Researcher: The target is the bacterial ribonuclease P protein component, from Pseudomonadota.

Target sequence: MPGRQGLPRQARLLTGPQFSRVFATRKARSNRFFTIHYAPAEFARLGMAVSRRVSNRAVVRNRIRRQIRESFRHQRTQLKTMDYVVVARPAAAGLTPPELRDALDQLWQRFSVDP

Starting minibinder sequence: QIRRFSFDEVYQEAKKYEDILSDPQAREAAESLFKLTSGGMSDEEYLYLIELLAEGLADAAAEQ

Co-folded model of the target and the binder:
């Protein structure tokens, strides 16, 4: 079953300069639960920031990280070619997995390459 | 808020609260962000963004 594995390294932001470049654009879109920072790039790539300020429980933070990765992987071929950094906001800690997915999909729609 | 702290002043303050900022790679990235945003970012916004930078690097390291 393709798509069950994690994101390949090419689809991930891994280094400090990669994160700095995205944040330096000061471009972002938000809802109550997430903010997505972005910058033009050659491929759609994902970084994420899920702070202990969102939850001090690792289980909760990892649940959020999983939903960020899954939502991106599902949408990836339809997204504009940008570097994205998804930041969880404190309200995300209270959401169920389906609610997390809905909140993320709302934001991803803003970046869709639709005709 | 037109006052602007130097990179060293801001980074030393941030480093007290974010252990990952002690890593040389994190310092280099924070300095790069500082230089890239020198013309228009408040000290408060910069502090917020280097916090996000630290969190992003921590998450990236955890994925390794």
């Amino acid at each position: 079953m393709p798509g069950r594995q994690g994101l390949p390294r090419q689809a991930r932001l891994l280094t400090g300069p990669q994160f700095s470049r995205v944040f330096a654009t000061r471009k972002a879109r938000s809802n109550r639960f997430f903010t997505i920072h972005y910058a033009p790039a050659e491929f759609a790539r994902l970084g994420m920031a899920v702070s202990r300020r969102v939850s001090n429980r690792a289980v909760v933070r990892n649940r959020i990280r999983r939903q960020i990765r899954e939502s991106f992987r599902h949408q990836r071929t339809q997204l504009k070619t940008m570097d994205y950094v998804v930041v969880a906001r404190p309200a995300a800690a209270g959401l169920t997995p389906p609610e997390l997915r809905d909140a993320l999909d709302q934001l991803w729609q803003r970046f869709s390459v639709d005709p | 808020q037109i006052r602007r702290f130097s990179f060293d002043e801001v980074y030393q303050e941030a480093k007290k609260y974010e252990d990952i900022l002690s890593d040389p790679q994190a310092r280099e990235a924070a300095e790069s962000l500082f230089k890239l945003t020198s013309g228009g970012m408040s000290d408060e916004e910069y502090l917020y963004l280097i916090e996000l930078l630290a969190e992003g690097l921590a998450d990236a390291a955890a994925e390794q």

Modeller: All the structures and binding outcomes here are computational predictions, and none has been measured.

Researcher: The first trial is L52A, in the binder's third helix. What happens?

Modeller: Predicted affinity is much higher. The leucine lies against target F23 and V87, whereas alanine keeps only F23. Binder Y48 now hydrogen-bonds to target H37 and rests on H37 and V87, although binder D59 loses a hydrogen bond to the target's V50 backbone. The smaller side chain probably lets the tyrosine settle onto the target's strands. This becomes the parent sequence.

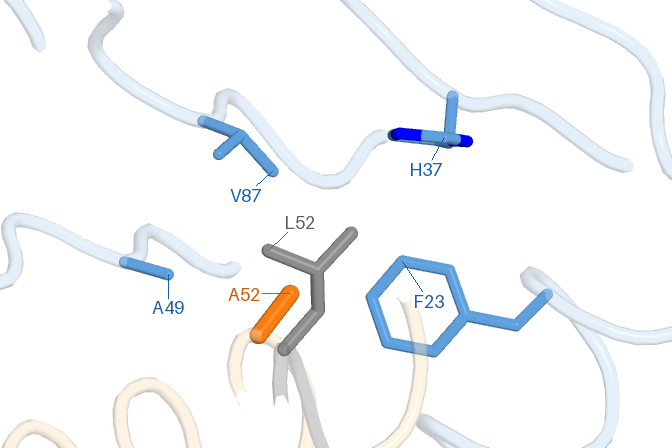
L52A near target F23, H37 and V87, with the old side chain gray, the new one orange and target residues blue. In every panel, a dashed line is a polar contact in that particular model; the text goes by what most predictions agree on, which may be fewer bonds.

Researcher: What about E51D+L57R, on the same helix?

Modeller: It scores far below the parent sequence. In the parent, binder E51 hydrogen-bonds to target S51 and forms a salt bridge with R53, while binder L57 covers target T15, G16 and F19. The variant has no reliably predicted binding position. Aspartate shortens the reach, and arginine brings charge to a largely nonpolar patch, so either could be responsible. Neither is kept.

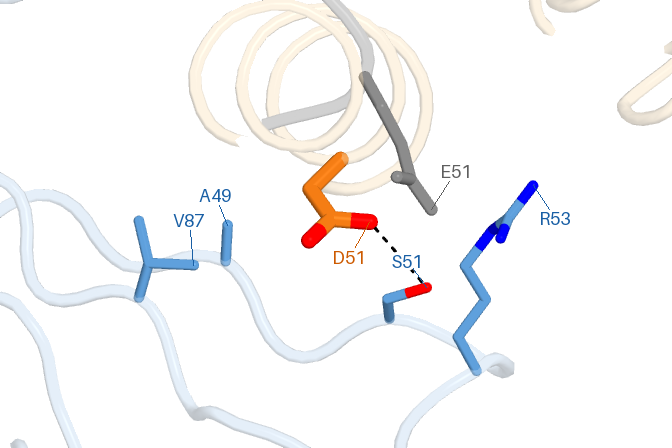
E51D, with target S51 and R53.

Researcher: And G56I, also in helix 3?

Modeller: That is expected to be a much weaker binder, so glycine stays. It only grazes target F19, M48 and A49. Isoleucine presses against F19, F23 and A49, but other contacts disappear: binder E51 with target S51, binder L53 with target F23, and binder L57 with target T15. The added bulk probably props the helix away from the surface.

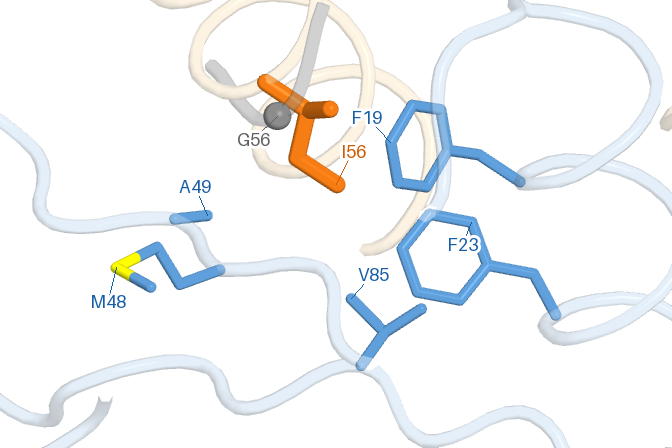
G56I among target F19, F23, M48 and A49.

Researcher: How does E55M+D59Y compare?

Modeller: Predicted affinity is lower, and both are dropped. Methionine at binder position 55 touches target A49 and S51, just as glutamate does. Tyrosine at 59 keeps the contact with target M48, but trades the salt bridge to R65 for packing against it and a hydrogen bond to R69. Binder E63 also loses its salt bridge to R69. Removing acids beside these arginines may be costly, but the two replacements cannot be separated.

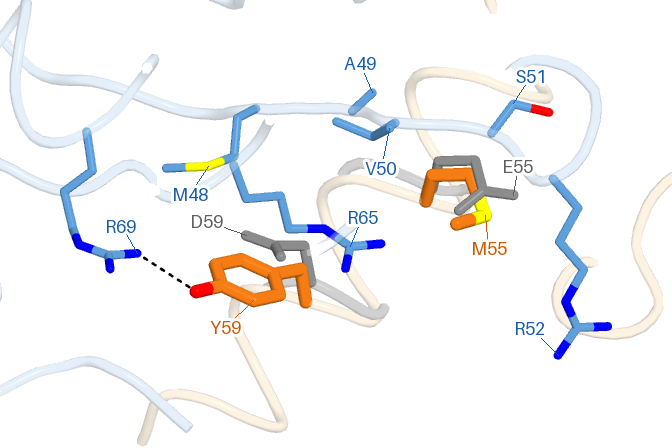
E55M+D59Y, with target M48, A49, S51, R65 and R69.

Researcher: What does E51I do?

Modeller: It scores below the parent sequence, which stays as it is. The hydrogen bond to target S51 and the salt bridge to R53 give way to a glancing contact with R53, while binder L53 gains contact with target F19. A branched hydrophobic side chain seems a poor match for this polar loop.

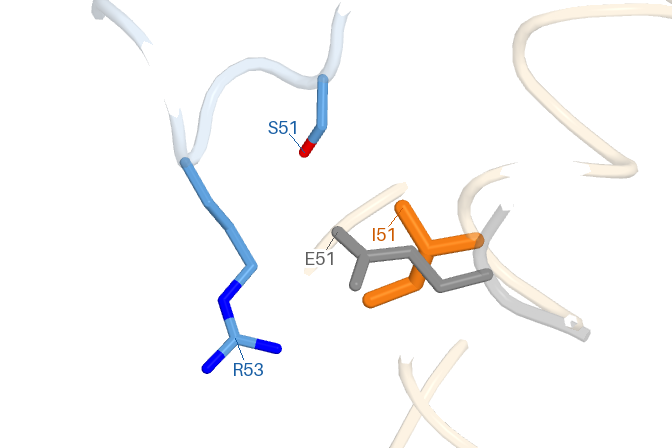
E51I beside target S51 and R53.

Researcher: Next is E51R+E63A, both in helix 3.

Modeller: The pair is expected to be a stronger binder and becomes the parent sequence. The contacts do not explain why. Binder R51 gives up the glutamate's bonds to target S51 and R53 and puts a positive charge near that arginine. Binder A63 loses salt bridges to target R12 and R69 and only brushes R12. This trial alone cannot credit either replacement.

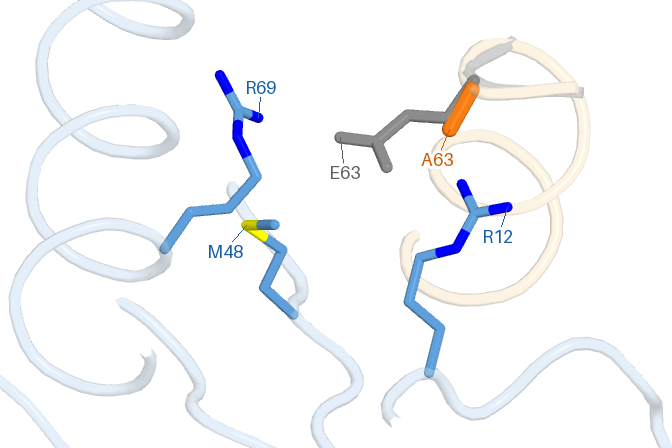
E63A, with target R12 and R69.

Researcher: What comes of E55Y+A63E?

Modeller: Predicted affinity is lower, so neither is carried forward. Binder Y55 meets the same target residues as the glutamate, A49 and S51. Binder E63 lies against target R12 and restores the salt bridges to R12 and R69. Those look favorable, so the contacts leave the drop unexplained.

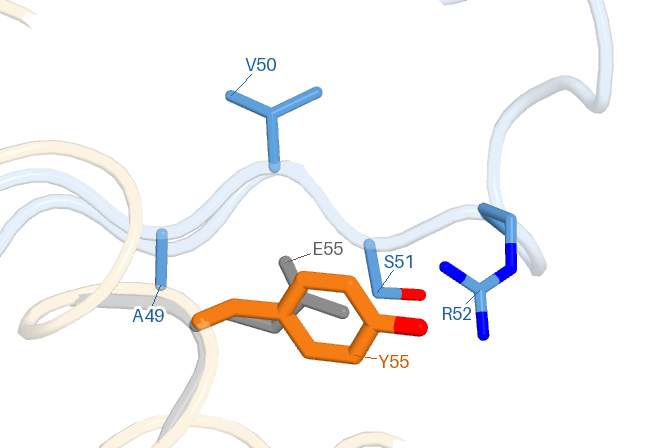
E55Y near target A49, V50, S51 and R52.

Researcher: In the binder's second helix, what about S32V+L33F?

Modeller: It scores far below the parent sequence and is set aside. Binder position 32 hardly reaches target S20 with either side chain. Phenylalanine at 33 keeps the leucine's contacts with target F23 and A24 and adds S20. The ring might crowd the target's helix, or the branched valine might strain the binder's own, but the contacts show no clear cause.

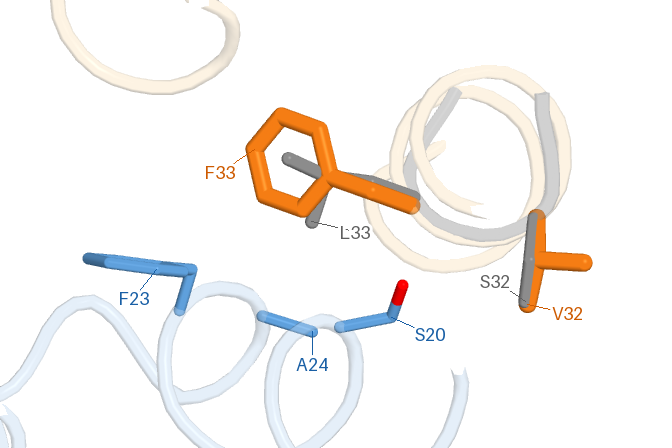
S32V+L33F facing target S20, F23 and A24.

Researcher: And A63E by itself?

Modeller: This is expected to be a weaker binder, so alanine remains. Where alanine just skims target R12, glutamate forms salt bridges with R12 and R69 and rests against R69. Exposed salt bridges may not repay the cost of shedding water and restraining flexible side chains. The result suggests that E63A contributes to the gain from E51R+E63A, and that A63E could account for the drop with E55Y+A63E.

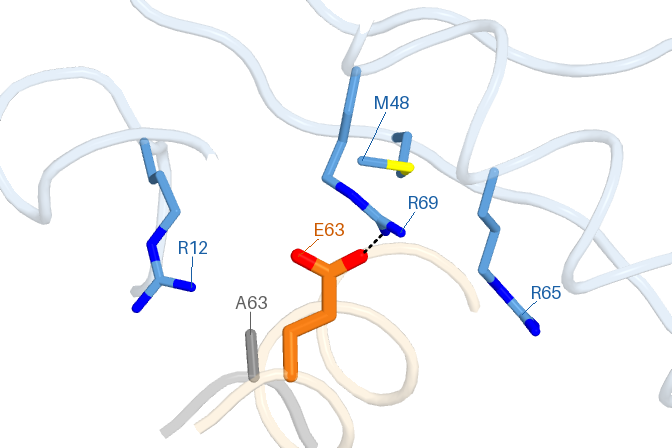
A63E near target R12 and R69.

Researcher: How does E18K+E55D fare?

Modeller: Predicted affinity is much lower, and the parent sequence stands. E18, in a binder loop, has a salt bridge to target R53, whereas lysine makes no lasting contact. Binder D55 still touches target A49 and S51, and binder D59 gains a hydrogen bond to the target's V50 backbone and packing against R65. Reversing a charge near the target's arginine-rich loop is a plausible cause, though the shorter side chain at 55 may matter too.

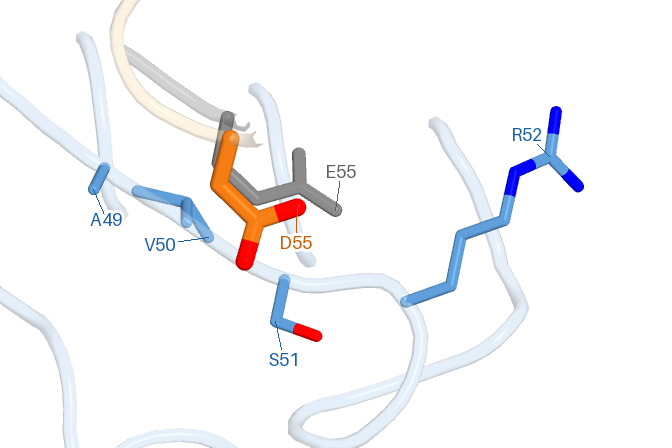
E55D near target A49, V50, S51 and R52.

Researcher: What happens with P24E+E55Y?

Modeller: It scores above the parent sequence and takes its place. Binder Y55 extends the glutamate's contacts with target A49 and S51 to V50, and hydrogen-bonds to the R52 backbone. Binder position 24, in helix 2, has no steady target contact as either residue, but that helix's contacts shift. Binder E28 and S32 now hydrogen-bond to the target's G16 backbone, while binder A29 lets go of G16 and S20. The salt bridge from binder E18 to target R53 is also lost. The tyrosine's wider reach may help, as may a reseating of helix 2 without proline, but neither is isolated.

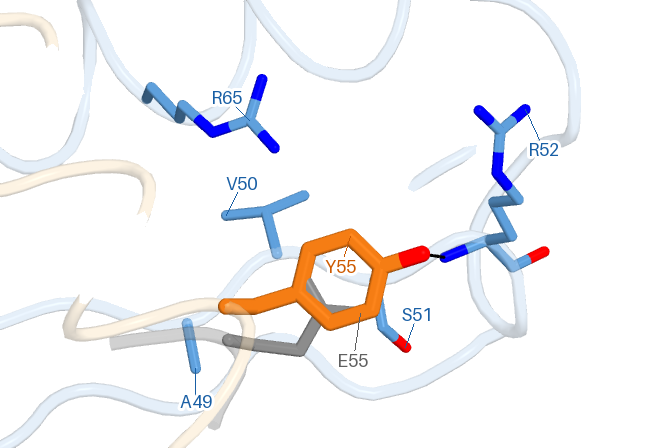
E55Y with target A49, V50, S51 and R52.

Researcher: What about S32N?

Modeller: Predicted affinity is about the same, and serine is retained. Binder S32 sits against target G16 and hydrogen-bonds to its backbone. Asparagine spreads over G16, P17 and S20, with a backbone hydrogen bond to S20 instead. One polar arrangement appears to be worth about as much as the other.

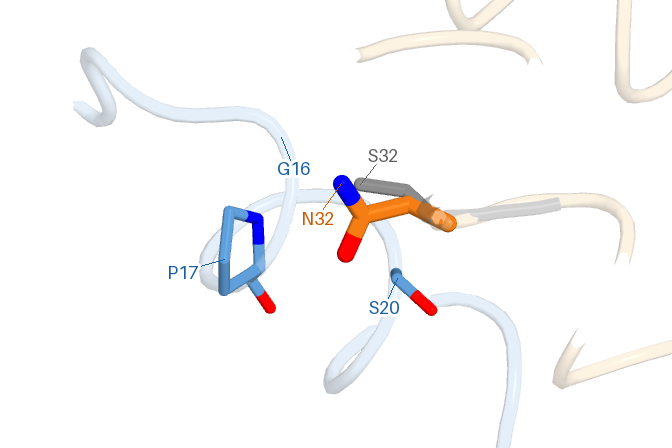
S32N beside target G16, P17 and S20.

Researcher: And D23E, in binder helix 2?

Modeller: It scores level with the parent sequence and is not adopted. Neither acid has a persistent contact with the target, so lengthening it while keeping the charge presumably changes little at the interface.

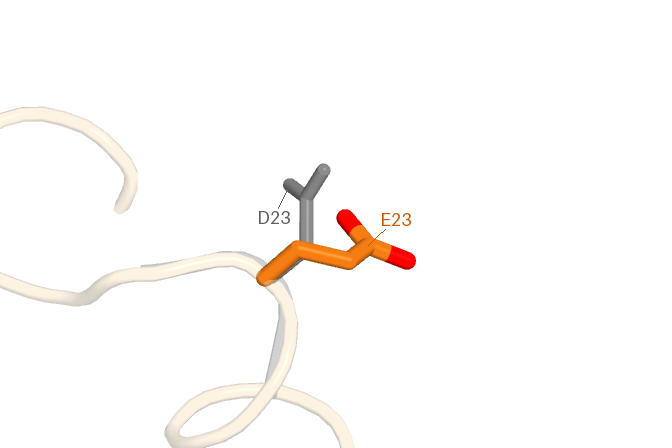
D23E, with no target residue close enough to be drawn.

Researcher: What is the effect of E28D+L57V?

Modeller: The variant is expected to be a weaker binder, so both are dropped. Binder D28 loses the glutamate's packing and hydrogen bond at target G16. Binder V57 scarcely reaches G16 and F19, where leucine covers both along with T15. Binder S32 moves from target G16 to a backbone hydrogen bond with S20, binder L36 leaves S20, and binder L53 picks up G16. Both new side chains seem too short for this patch, though their shares of the loss are unknown.

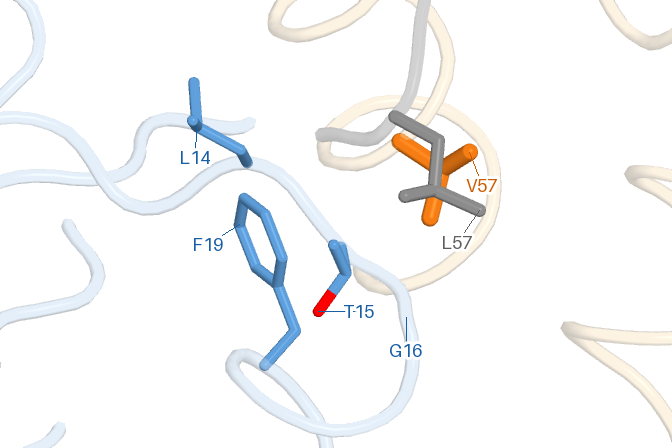
L57V near target T15, G16 and F19.

Researcher: How about L53M+D59E?

Modeller: Predicted affinity is essentially unchanged, and the parent sequence stays. Binder M53 keeps the leucine's contacts with target F19 and F23 and adds G16 and S20. Binder E59 keeps target M48 and the R65 salt bridge, and adds one to R69. Binder L36 gains target F23, while binder S32 switches its hydrogen bonding from G16 to S20. Both replacements conserve the chemistry, which may be why the extra contacts make little difference.

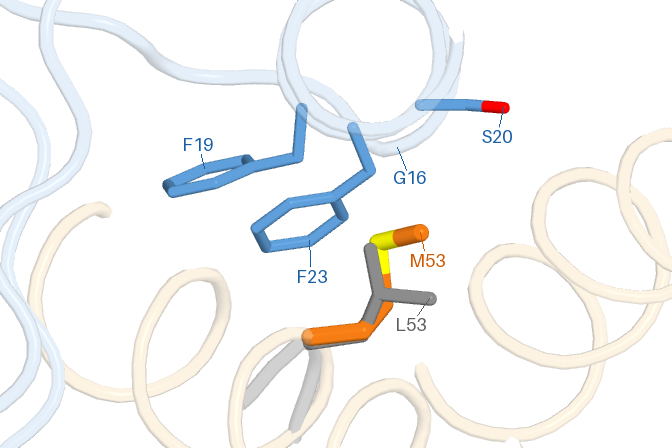
L53M with target G16, F19, S20 and F23.

Researcher: And D59E alone?

Modeller: It scores about the same as the parent sequence and is not kept. Either acid lies against target M48 and pairs with R65, and the glutamate's extra salt bridge to R69 brings no evident gain. This suggests that L53M is roughly neutral as well.

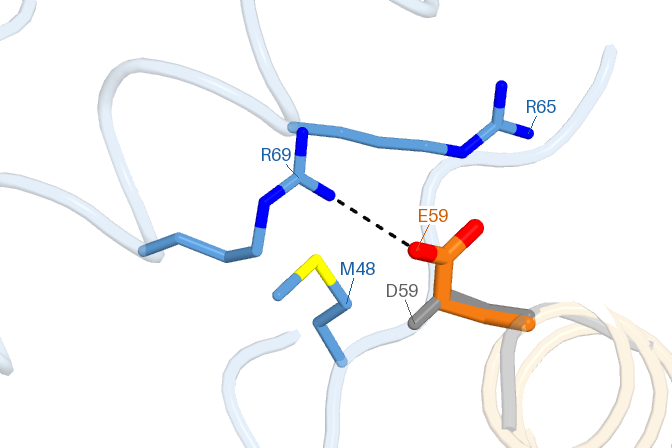
D59E with target M48, R65 and R69.

Researcher: Which design is best overall?

Modeller: The one carrying P24E+E51R+L52A+E55Y+E63A, whose predicted affinity is much higher than the starting design's.

Final sequence: QIRRFSFDEVYQEAKKYEDILSDEQAREAAESLFKLTSGGMSDEEYLYLIRALAYGLADAAAAQ

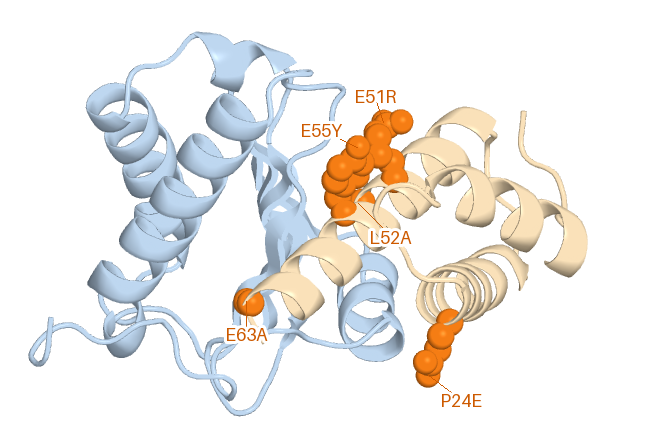
The final complex, with the target pale blue, the binder pale orange and side chains that differ from the start as orange spheres.

Researcher: What does this target want from a binder?

Modeller: The predictions favor a closely seated third helix. Binder L49, A52, L53 and L57 cover the target's F19 and F23 patch, and methionine appears tolerated at 53. Small residues suit binder positions 52 and 56, with A52 apparently leaving room for Y48 to reach target H37 and V87.

Around that core, the best design has binder Y55 along target A49 to R52, and binder E28 and S32 hydrogen-bonding to the target's G16 backbone. Binder D19, E45 and D59 pair with target R52, R26 and R65 respectively, and either acid serves at 59. Binder E24, R51 and Y55 enter only in pairs, so their individual value is uncertain.

The predictions disfavor bulk at binder positions 52 and 56, isoleucine at 51 and glutamate at 63. Paired replacements also suggest caution about shortening 28 or 57, adding charge at 57, enlarging 32 and 33 together, or reversing the charge at 18. Although the target is rich in arginine, extra salt bridges to R12 and R69 do not raise predicted affinity, and a close fit seems to count for more.